# An antibody Fv against a Marinomonas OmpA family protein

## The starting interface

The starting design was an antibody Fv set against helices and an adjoining loop of an OmpA family protein from Marinomonas.

Target sequence, possibly a single domain: MTLQGCPEESNSLLSMDMQILFKPNSYRVSPRFYGKIQQLADFLRSHPDTKVRIEGHTDNRGSAADNQQLSQDRAQAISDILIDKFKIASHRVTAIGYGDSQPVASNETPEGQMKNRRVVAEVLSNQTRQLKKWTIYSVDQDIQ

Starting design: VH: EVKLVESEGGLVQPGSSMKFSCTASGFTFSQYTMAWVRQVPGKGLEWVANIRSNGVIKDYLDSLKSRFIISRDNAKNILYLQMSSLKSEDTATYYCARQRSPGYSDYWGQGTTLTVSS VL: DIVMTQSQKFMSTSVGDRVSVTCKASQNIEEFLAWYQQKPGQSPKALIYSASDRLSGVPDRFTGSGSGTDFTLTINNVQSEDLAYFCQQTETDKLTFGGGTKLEIK

Structure prediction before any mutation:
Amino acid sequence: MTLQGCPEESNSLLSMDMQILFKPNSYRVSPRFYGKIQQLADFLRSHPDTKVRIEGHTDNRGSAADNQQLSQDRAQAISDILIDKFKIASHRVTAIGYGDSQPVASNETPEGQMKNRRVVAEVLSNQTRQLKKWTIYSVDQDIQ
Amino acid sequence: EVKLVESEGGLVQPGSSMKFSCTASGFTFSQYTMAWVRQVPGKGLEWVANIRSNGVIKDYLDSLKSRFIISRDNAKNILYLQMSSLKSEDTATYYCARQRSPGYSDYWGQGTTLTVSS
Amino acid sequence: DIVMTQSQKFMSTSVGDRVSVTCKASQNIEEFLAWYQQKPGQSPKALIYSASDRLSGVPDRFTGSGSGTDFTLTINNVQSEDLAYFCQQTETDKLTFGGGTKLEIK
């Protein structure tokens, strides 16, 4: 049985669309998006045996080095907000950028490129040894 | 415990070159953006440069970018600042700093002093 | 580049007072501003990030406020040490500082 807002410990993945927006080539998260990150923080706080890995991903445009760095910085920005704003212990949070190395859709279409531009929160429980995954979609755009 | 230790400072003549290093421990150095910040005695802080975790993406204070080169060795956990064509206005205490998102520095070295005097 | 201006270089105050240190950005930086404290002979210490968020271990007598171009660090119950306060914009990758404000404690 799956509870809304409380990921289930089965082999299925639970997805939460947080749609945190970044300016082009930016890793800065506007405070207006902190409420979206708070839902993940509330889960981690209510489940103290869990850890989270924040994974950054890009499409294939630009150099591999720039993509790796941007994905790392975006993952780190989410991680830093969890730690600094929402007081999640730093040993519980890991940020990893993958650049364009792990596409989930074709980079040959604009639609596939958009799906590849993402941040994923993967929540792991040490006691149940079950994997939970929270998906944070990021979309490049100018923020007015 | 996070530690940042800058190399020994010095007294040099105008036009000289100098390289500072900063040895990091207590954290995964290769995952953090690092920065150099300087301070003229009795004056304010001046951001000099930063370098992203991959060692490729660098940003400089515009007035310094032609003379200063930031670099890092992630295998040795060392941050560097190469300074050339030194001027008297480069006299300052130089701090190594670790950055957090969105760009503030949460840990600082004790600082190392460069004096450029004829 | 974004110029950060702290118009008061020195401010006189007394122990126990409430003071406000101001910082103005040359363009809109949203809430991407940090405040630092520096004691004589020591390295700077971060107090506030994102305009109003205190770092862990920073007393609540330090309050950051403002957005856009005008920012304030409010210090309640000023302590007896000579201290300097610096703002820094963190909206761009060129992380410029304000000129600093030194409290002169009487």
């Amino acid at each position: 049985m799956t509870l809304q807002g409380c990921p289930e410990e089965s082999n299925s993945l639970l997805s939460m669309d947080m749609q945190i927006l970044f300016k082009p080539n930016s890793y800065r998260v506007s405070p207006r998006f902190y409420g979206k990150i708070q839902q993940l923080a509330d889960f981690l706080r209510s489940h103290p045996d869990t850890k989270v890995r924040i994974e950054g991903h890009t499409d294939n445009r630009g150099s591999a080095a720039d993509n790796q760095q941007l994905s790392q910085d975006r993952a780190q920005a989410i991680s830093d907000i969890l730690i600094d704003k929402f007081k999640i212990a730093s040993h519980r949070v890991t940020a990893i950028g993958y650049g364009d190395s792990q596409p989930v859709a074709s980079n040959e279409t604009p639609e596939g490129q958009m799906k590849n531009r993402r941040v994923v929160a993967e929540v792991l429980s040490n006691q149940t040894r079950q994997l939970k995954k929270w998906t944070i979609y990021s979309v490049d755009q100018d923020i007015q | 415990e996070v530690k940042l230790v800058e190399s020994e400072g010095g007294l040099v003549q105008p036009g000289s070159s100098m390289k500072f290093s900063c040895t990091a421990s207590g954290f995964t150095f290769s995952q953090y953006t690092m920065a150099w910040v300087r301070q003229v005695p009795g004056k304010g802080l001046e951001w000099v440069a930063n370098i992203r975790s991959n060692g490729v993406i660098k940003d400089y204070l515009d007035s310094l970018k032609s003379r200063f080169i930031i670099s890092r060795d992630n295998a040795k956990n060392i941050l560097y600042l190469q300074m050339s064509s030194l001027k008297s206005e480069d006299t300052a205490t130089y701090y190594c700093a670790r950055q957090r998102s969105p760009g503030y520095s949460d840990y600082w070295g004790q600082g190392t002093t460069l004096t450029v005097s004829s | 580049d974004i110029v950060m201006t702290q118009s008061q270089k020195f401010m006189s105050t007394s122990v126990g007072d409430r003071v406000s240190v101001t910082c103005k950005a040359s363009q809109n930086i949203e809430e991407f501003l940090a405040w630092y404290q520096q004691k004589p002979g020591q390295s700077p210490k971060a107090l506030i990030y994102s305009a109003s968020d205190r770092l862990s271990g920073v007393p609540d007598r330090f309050t950051g406020s403002g957005s856009g171009t005008d920012f304030t660090l409010t210090i309640n119950n000023v302590q007896s040490e000579d201290l300097a306060y610096f703002c820094q914009q963190t909206e761009t990758d060129k992380l410029t500082f304000g000129g600093g404000t030194k409290l002169e404690i009487k």

Numbering runs sequentially along each chain, and binder residues are labelled heavy or light. All structures and binding effects here were computed, and none was measured.

CDR-H2 lay against target Q69, with heavy R52 touching target Y27 and forming a salt bridge to D73. CDR-H3 faced an acidic stretch of helix, where heavy R100 paired with target D80 and D84. The light chain covered the loop around target R28 and reached target K23 and K85. Each mutant was built on and compared with the template, the best design up to that point.

## CDR-H3 and the light-chain loops

Once heavy S101D was made, the binder was predicted to grip the target more loosely than the template did. Serine had rested against target A77 and D80, with a backbone hydrogen bond to D80. Aspartate lost that bond and put a negative charge near D80. Repulsion probably outweighed its new contacts with target Y27 and the A77 backbone.

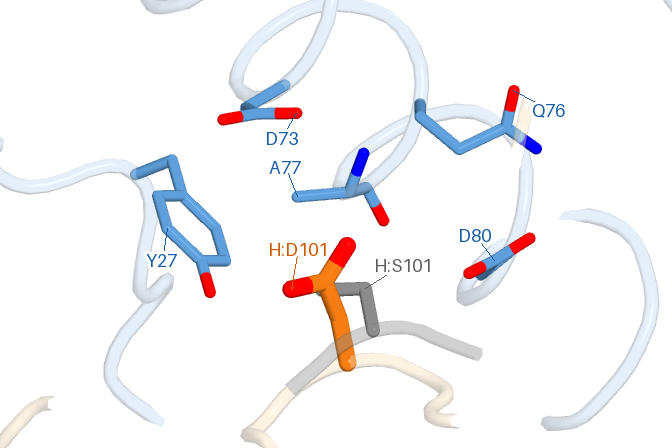
Heavy S101D near target Y27, A77 and D80, with the old side chain gray, the new one orange and target residues blue. Each close-up shows one of several predicted models, with close polar atoms joined by dashes; the text goes by what most predictions agree on, which may be fewer bonds.

Following heavy P102T and light L33V, the target was predicted to be bound better than by the template. Threonine only grazed the target and gave up proline's backbone hydrogen bond to target R28, but heavy S101 took over that bond and gained contact with target Y27 and Q76. Light position 33 had no steady target contact either way. The loop may have settled more favorably, though neither substitution could be credited alone. Both entered the template.

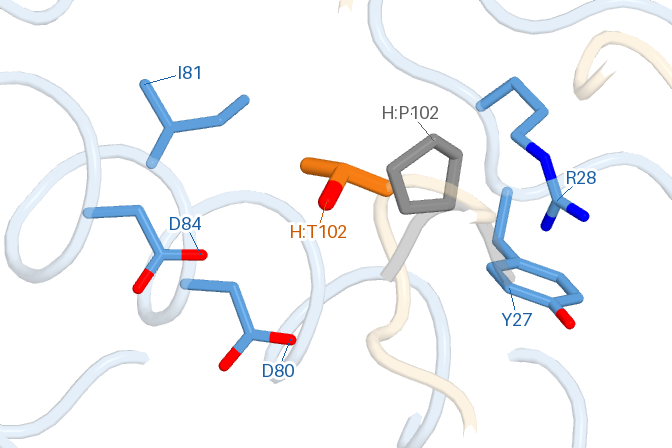
Heavy P102T near target R28, D80, I81 and D84.

The takeaway for heavy S101T with light F32Y was that predicted binding deteriorated. Threonine kept most of serine's contacts but lost the backbone hydrogen bond to target R28. Phenylalanine had lain along target R28 through P31, whereas tyrosine hardly reached that loop. Either slightly larger side chain may have disturbed a close fit.

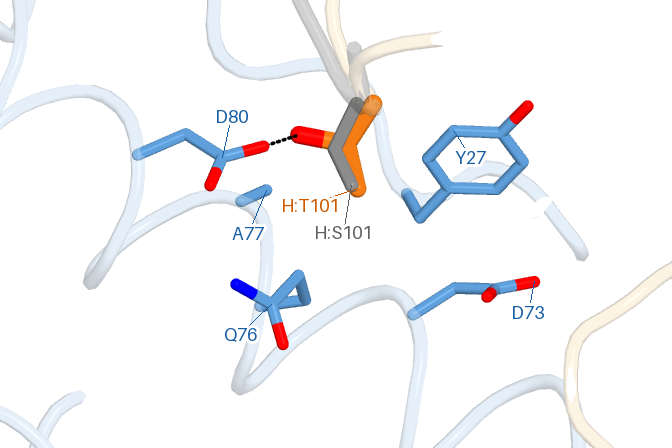
Heavy S101T near target Y27, Q76, A77 and D80.

As a result of heavy Y104R and light D53R, predicted affinity was lost. Heavy R104 traded a hydrogen bond to target D84 for a salt bridge, a seemingly suitable exchange. Light R53, however, replaced a salt bridge to target K85 with a meeting of positive charges. That reversal was the likelier cost, despite new contacts with target P31 and Y34.

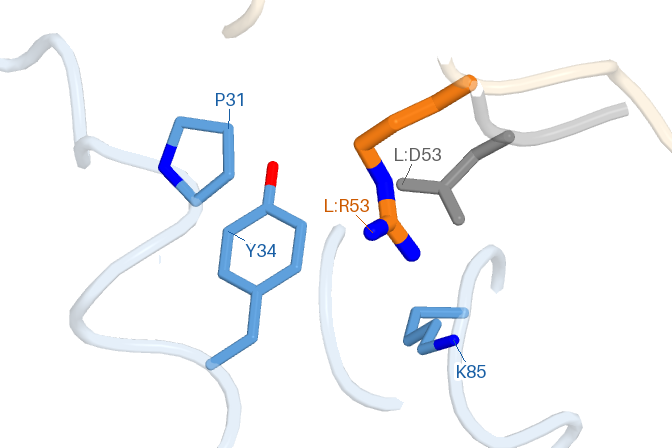
Light D53R near target P31, Y34 and K85.

## CDR-H2 and the surrounding contacts

For heavy R52Y, the computed call was far worse. Arginine had lain against target Y27 and Q69 while pairing with D73. The uncharged tyrosine lost the salt bridge and sat along target S26, Y27 and R28, and heavy N54 lost its side-chain bond to Q69. Arginine's reach and charge seemed to anchor this side of the interface.

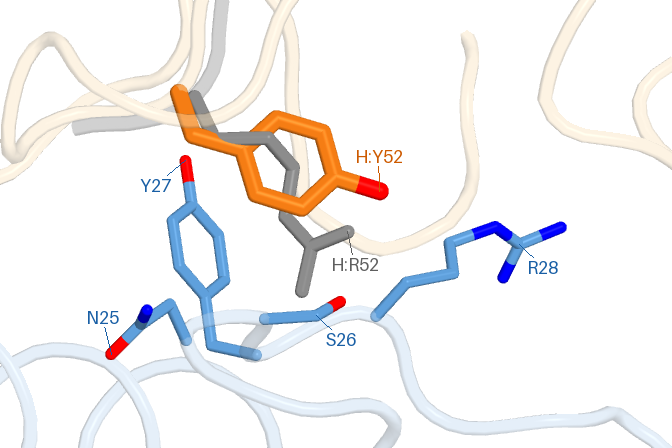
Heavy R52Y near target S26, Y27 and R28, with the old binder laid onto the new pose.

The call for heavy R52K with light E30T was that predicted binding was down. Lysine kept the salt bridge to target D73 but hydrogen-bonded to Y27, where arginine's broad, flat end had packed. Light T30 lost glutamate's hydrogen bond to target S30 and salt bridge to R32. Either change could have accounted for the decline.

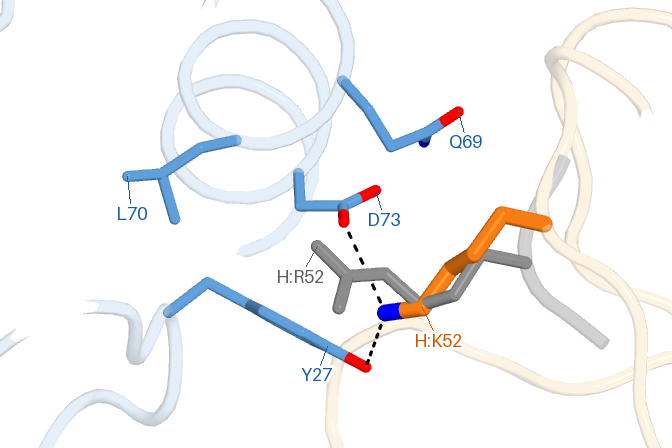
Heavy R52K near target Y27, Q69 and D73.

Once heavy R100G and heavy G103N were made, the modelled grip was far looser than the template's. The mutant could not be placed reliably, so its contacts were unknown. Glycine removed the charge that had paired with target D80 and D84, while asparagine added bulk near target R28. Both were plausible causes.

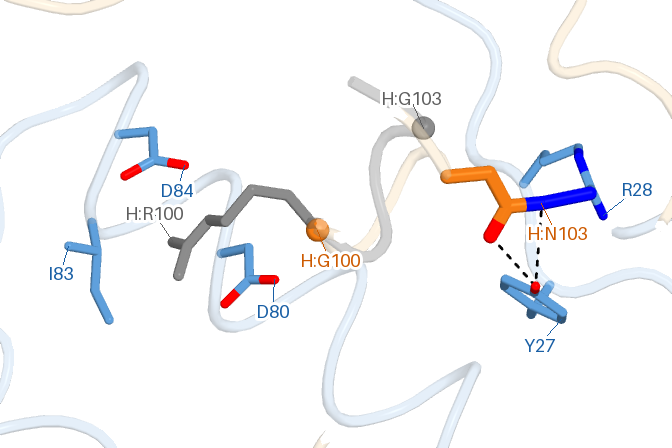
Heavy R100G and heavy G103N, with target R28, D80 and D84.

Following heavy R52L and light E30Y, the target was predicted to be bound far worse than by the template. No trustworthy binding arrangement emerged. Leucine and tyrosine could not supply the former salt bridges to target D73 and R32, so the mutant had presumably given up charge pairing on both chains.

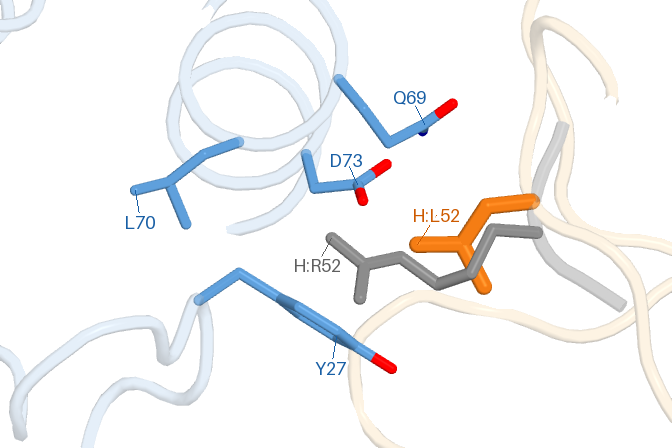
Heavy R52L with target Y27, Q69 and D73.

The takeaway for light D93N was that predicted binding held about steady, and the template kept its aspartate. Asparagine still leaned on target Y27 but lost the hydrogen bond to it and the salt bridge to target R28. Those polar contacts apparently added little, a reminder that salt bridges differ in value.

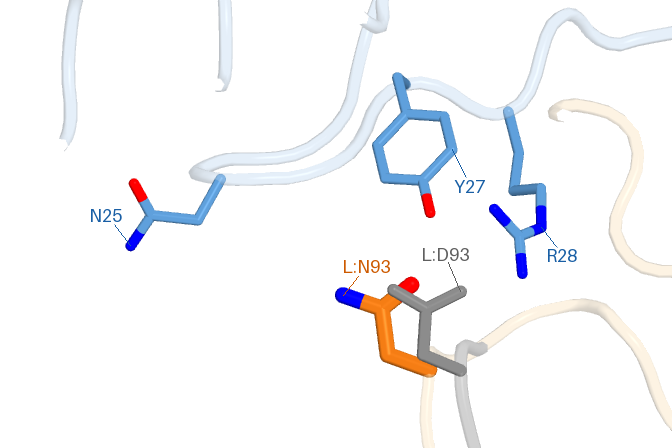
Light D93N near target N25, Y27 and R28.

As a result of heavy N54D and heavy Y104F, computed affinity fell. Aspartate still touched target Q69 but no longer hydrogen-bonded to it. Phenylalanine lacked the hydroxyl that had bonded to target D84. Each substitution preserved shape while removing a hydrogen-bond donor, which probably explained the decline, though their shares were unknown.

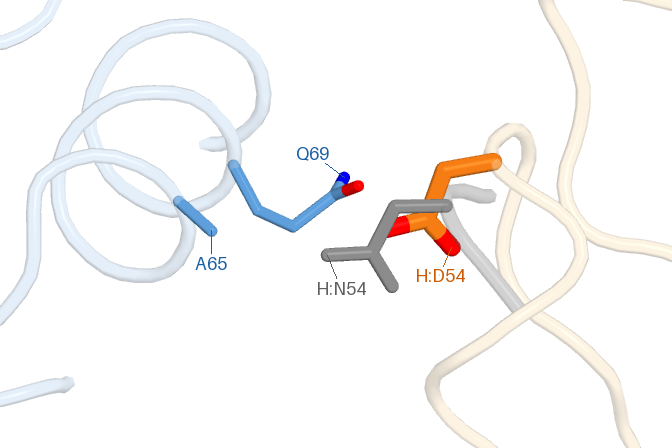
Heavy N54D near target A65 and Q69.

For heavy R52H with heavy S101D, the predicted call was worse. Histidine stayed against target Y27 and Q69 but offered D73 a hydrogen bond in place of a salt bridge. Aspartate retained serine's packing and backbone bonds while sitting near target D73 and D80. Both substitutions made the binder less positive opposite an acidic surface, a likely mismatch.

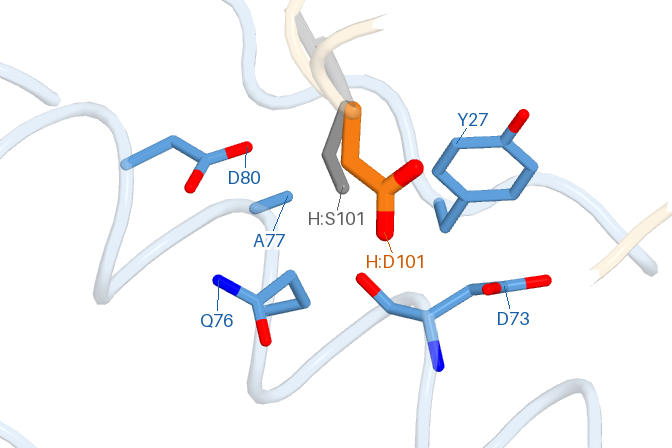
Heavy S101D near target Y27, D73 and D80.

## CDR-H3 and the helix around target D80

The call for heavy T102Y was that predicted binding was up. Where threonine had only skimmed the surface, tyrosine lay against target D80, I81 and D84, hydrogen-bonding to D84 and to the backbone of D80 and I81. The ring appeared to fill unused space, more than offsetting contacts lost by heavy S101. This mutant became the template.

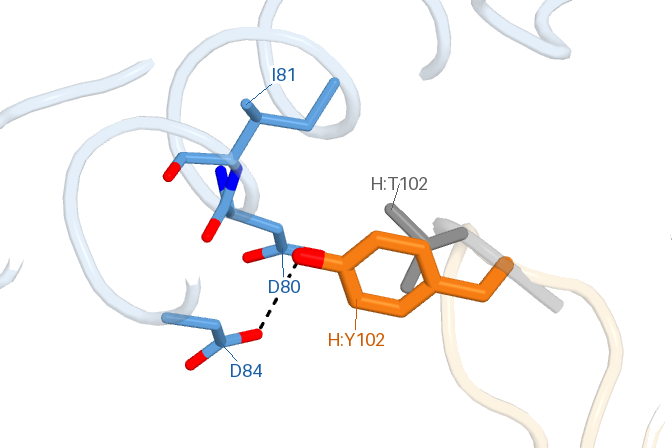
Heavy T102Y near target D80, I81 and D84.

Once heavy R100K and light T92E were made, the binder was expected to hold the target more loosely than the template did. Lysine paired only with target D84, whereas arginine's forked end had also engaged D80. Light E92 lost threonine's backbone hydrogen bond to target R28 and formed no salt bridge with it. Either loss could have mattered.

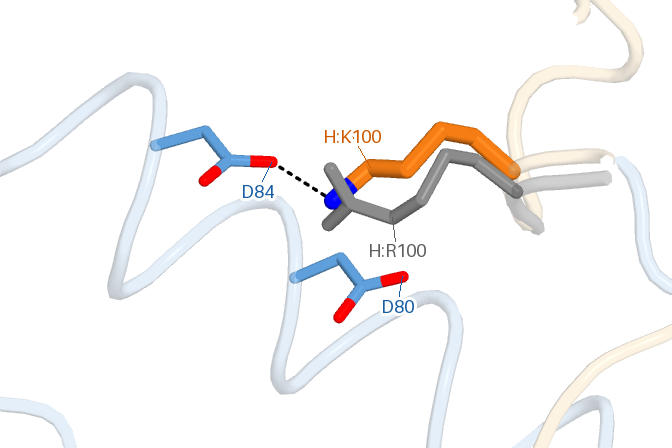
Heavy R100K near target D80 and D84.

Following heavy G103K, the target was predicted to be bound far worse than by the template. Glycine had just brushed target R28, and lysine brought bulk and a like charge beside it. The binder shifted, heavy S101 lost its backbone bond to R28, and heavy Y102 came away from target D80. Repulsion, crowding or the loss of glycine's flexibility could have been responsible.

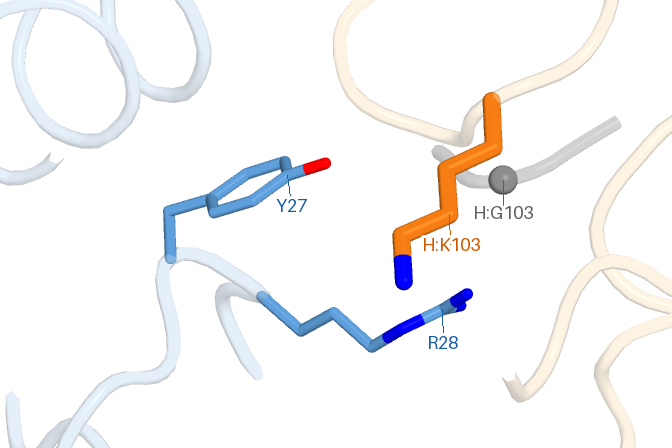
Heavy G103K near target Y27 and R28.

The takeaway for heavy V56I with heavy Y102T was that modelled binding deteriorated. Position 56 stayed marginal, moving from the fringe of target D66 to that of A65. Threonine surrendered the ring's packing and hydrogen bonds along target D80, I81 and D84. Since this reversed the earlier single substitution, it was probably the main cost.

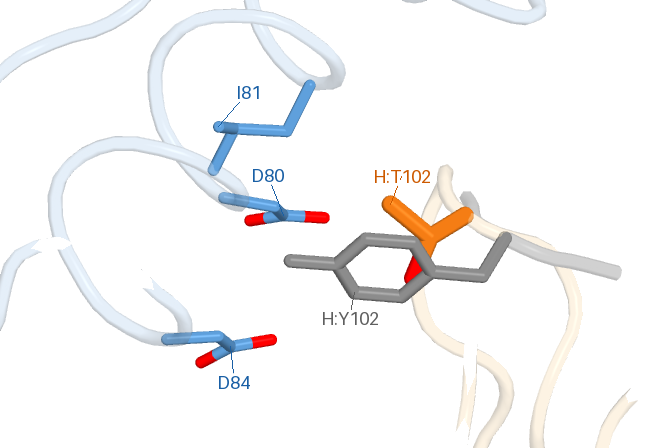
Heavy Y102T near target D80, I81 and D84.

As a result of heavy Y102F, predicted affinity was neither appreciably gained nor lost, and tyrosine stayed in the template. Phenylalanine lost the hydrogen bonds but still covered target D80, I81 and D84, while light S50 gained a bond to target Y34. The ring therefore seemed to matter more than its hydroxyl.

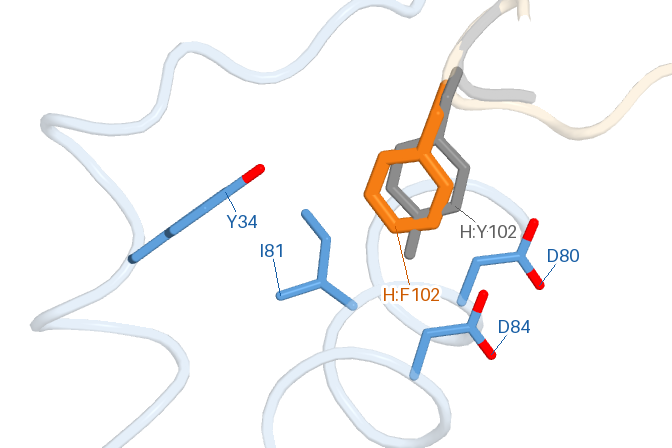
Heavy Y102F with target Y34, D80, I81 and D84.

## The interface as a whole

The best design carried heavy P102Y, reached by way of threonine, and light L33V. It was predicted to bind far better than the starting design, and its interface was modelled with confidence.

Final design: VH: EVKLVESEGGLVQPGSSMKFSCTASGFTFSQYTMAWVRQVPGKGLEWVANIRSNGVIKDYLDSLKSRFIISRDNAKNILYLQMSSLKSEDTATYYCARQRSYGYSDYWGQGTTLTVSS VL: DIVMTQSQKFMSTSVGDRVSVTCKASQNIEEFVAWYQQKPGQSPKALIYSASDRLSGVPDRFTGSGSGTDFTLTINNVQSEDLAYFCQQTETDKLTFGGGTKLEIK

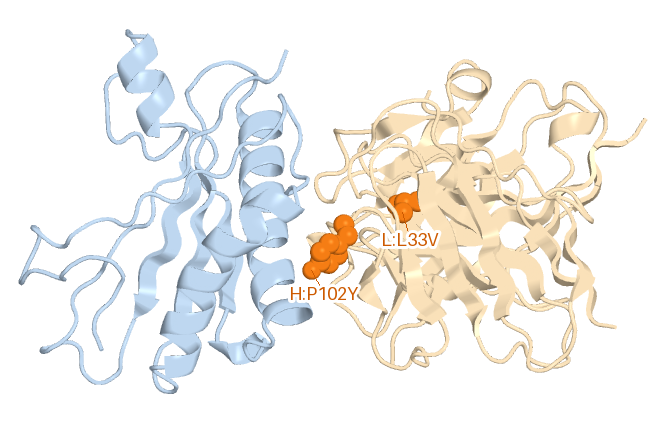
The final complex, with the target pale blue, the binder pale orange and side chains that differ from the start as orange spheres.

The predictions favored arginine at heavy 52, spanning target Y27, Q69 and D73, and an aromatic ring at heavy 102 against target D80, I81 and D84. They favored a small, neutral serine at heavy 101 and glycine at heavy 103, near target R28.

Other preferences rested on paired substitutions and were less certain: arginine at heavy 100 for target D80 and D84, hydrogen-bond donors at heavy 54 and 104, and phenylalanine at light 32 and threonine at light 92 along the target loop. Acidic residues at light 30 and 53 likewise appeared to suit target R32 and K85, while light 93 tolerated asparagine.

Above all, the predictions argued against replacing heavy R52, placing negative charge beside target D73 and D80, or pushing positive charge toward target R28 and, more tentatively, K85.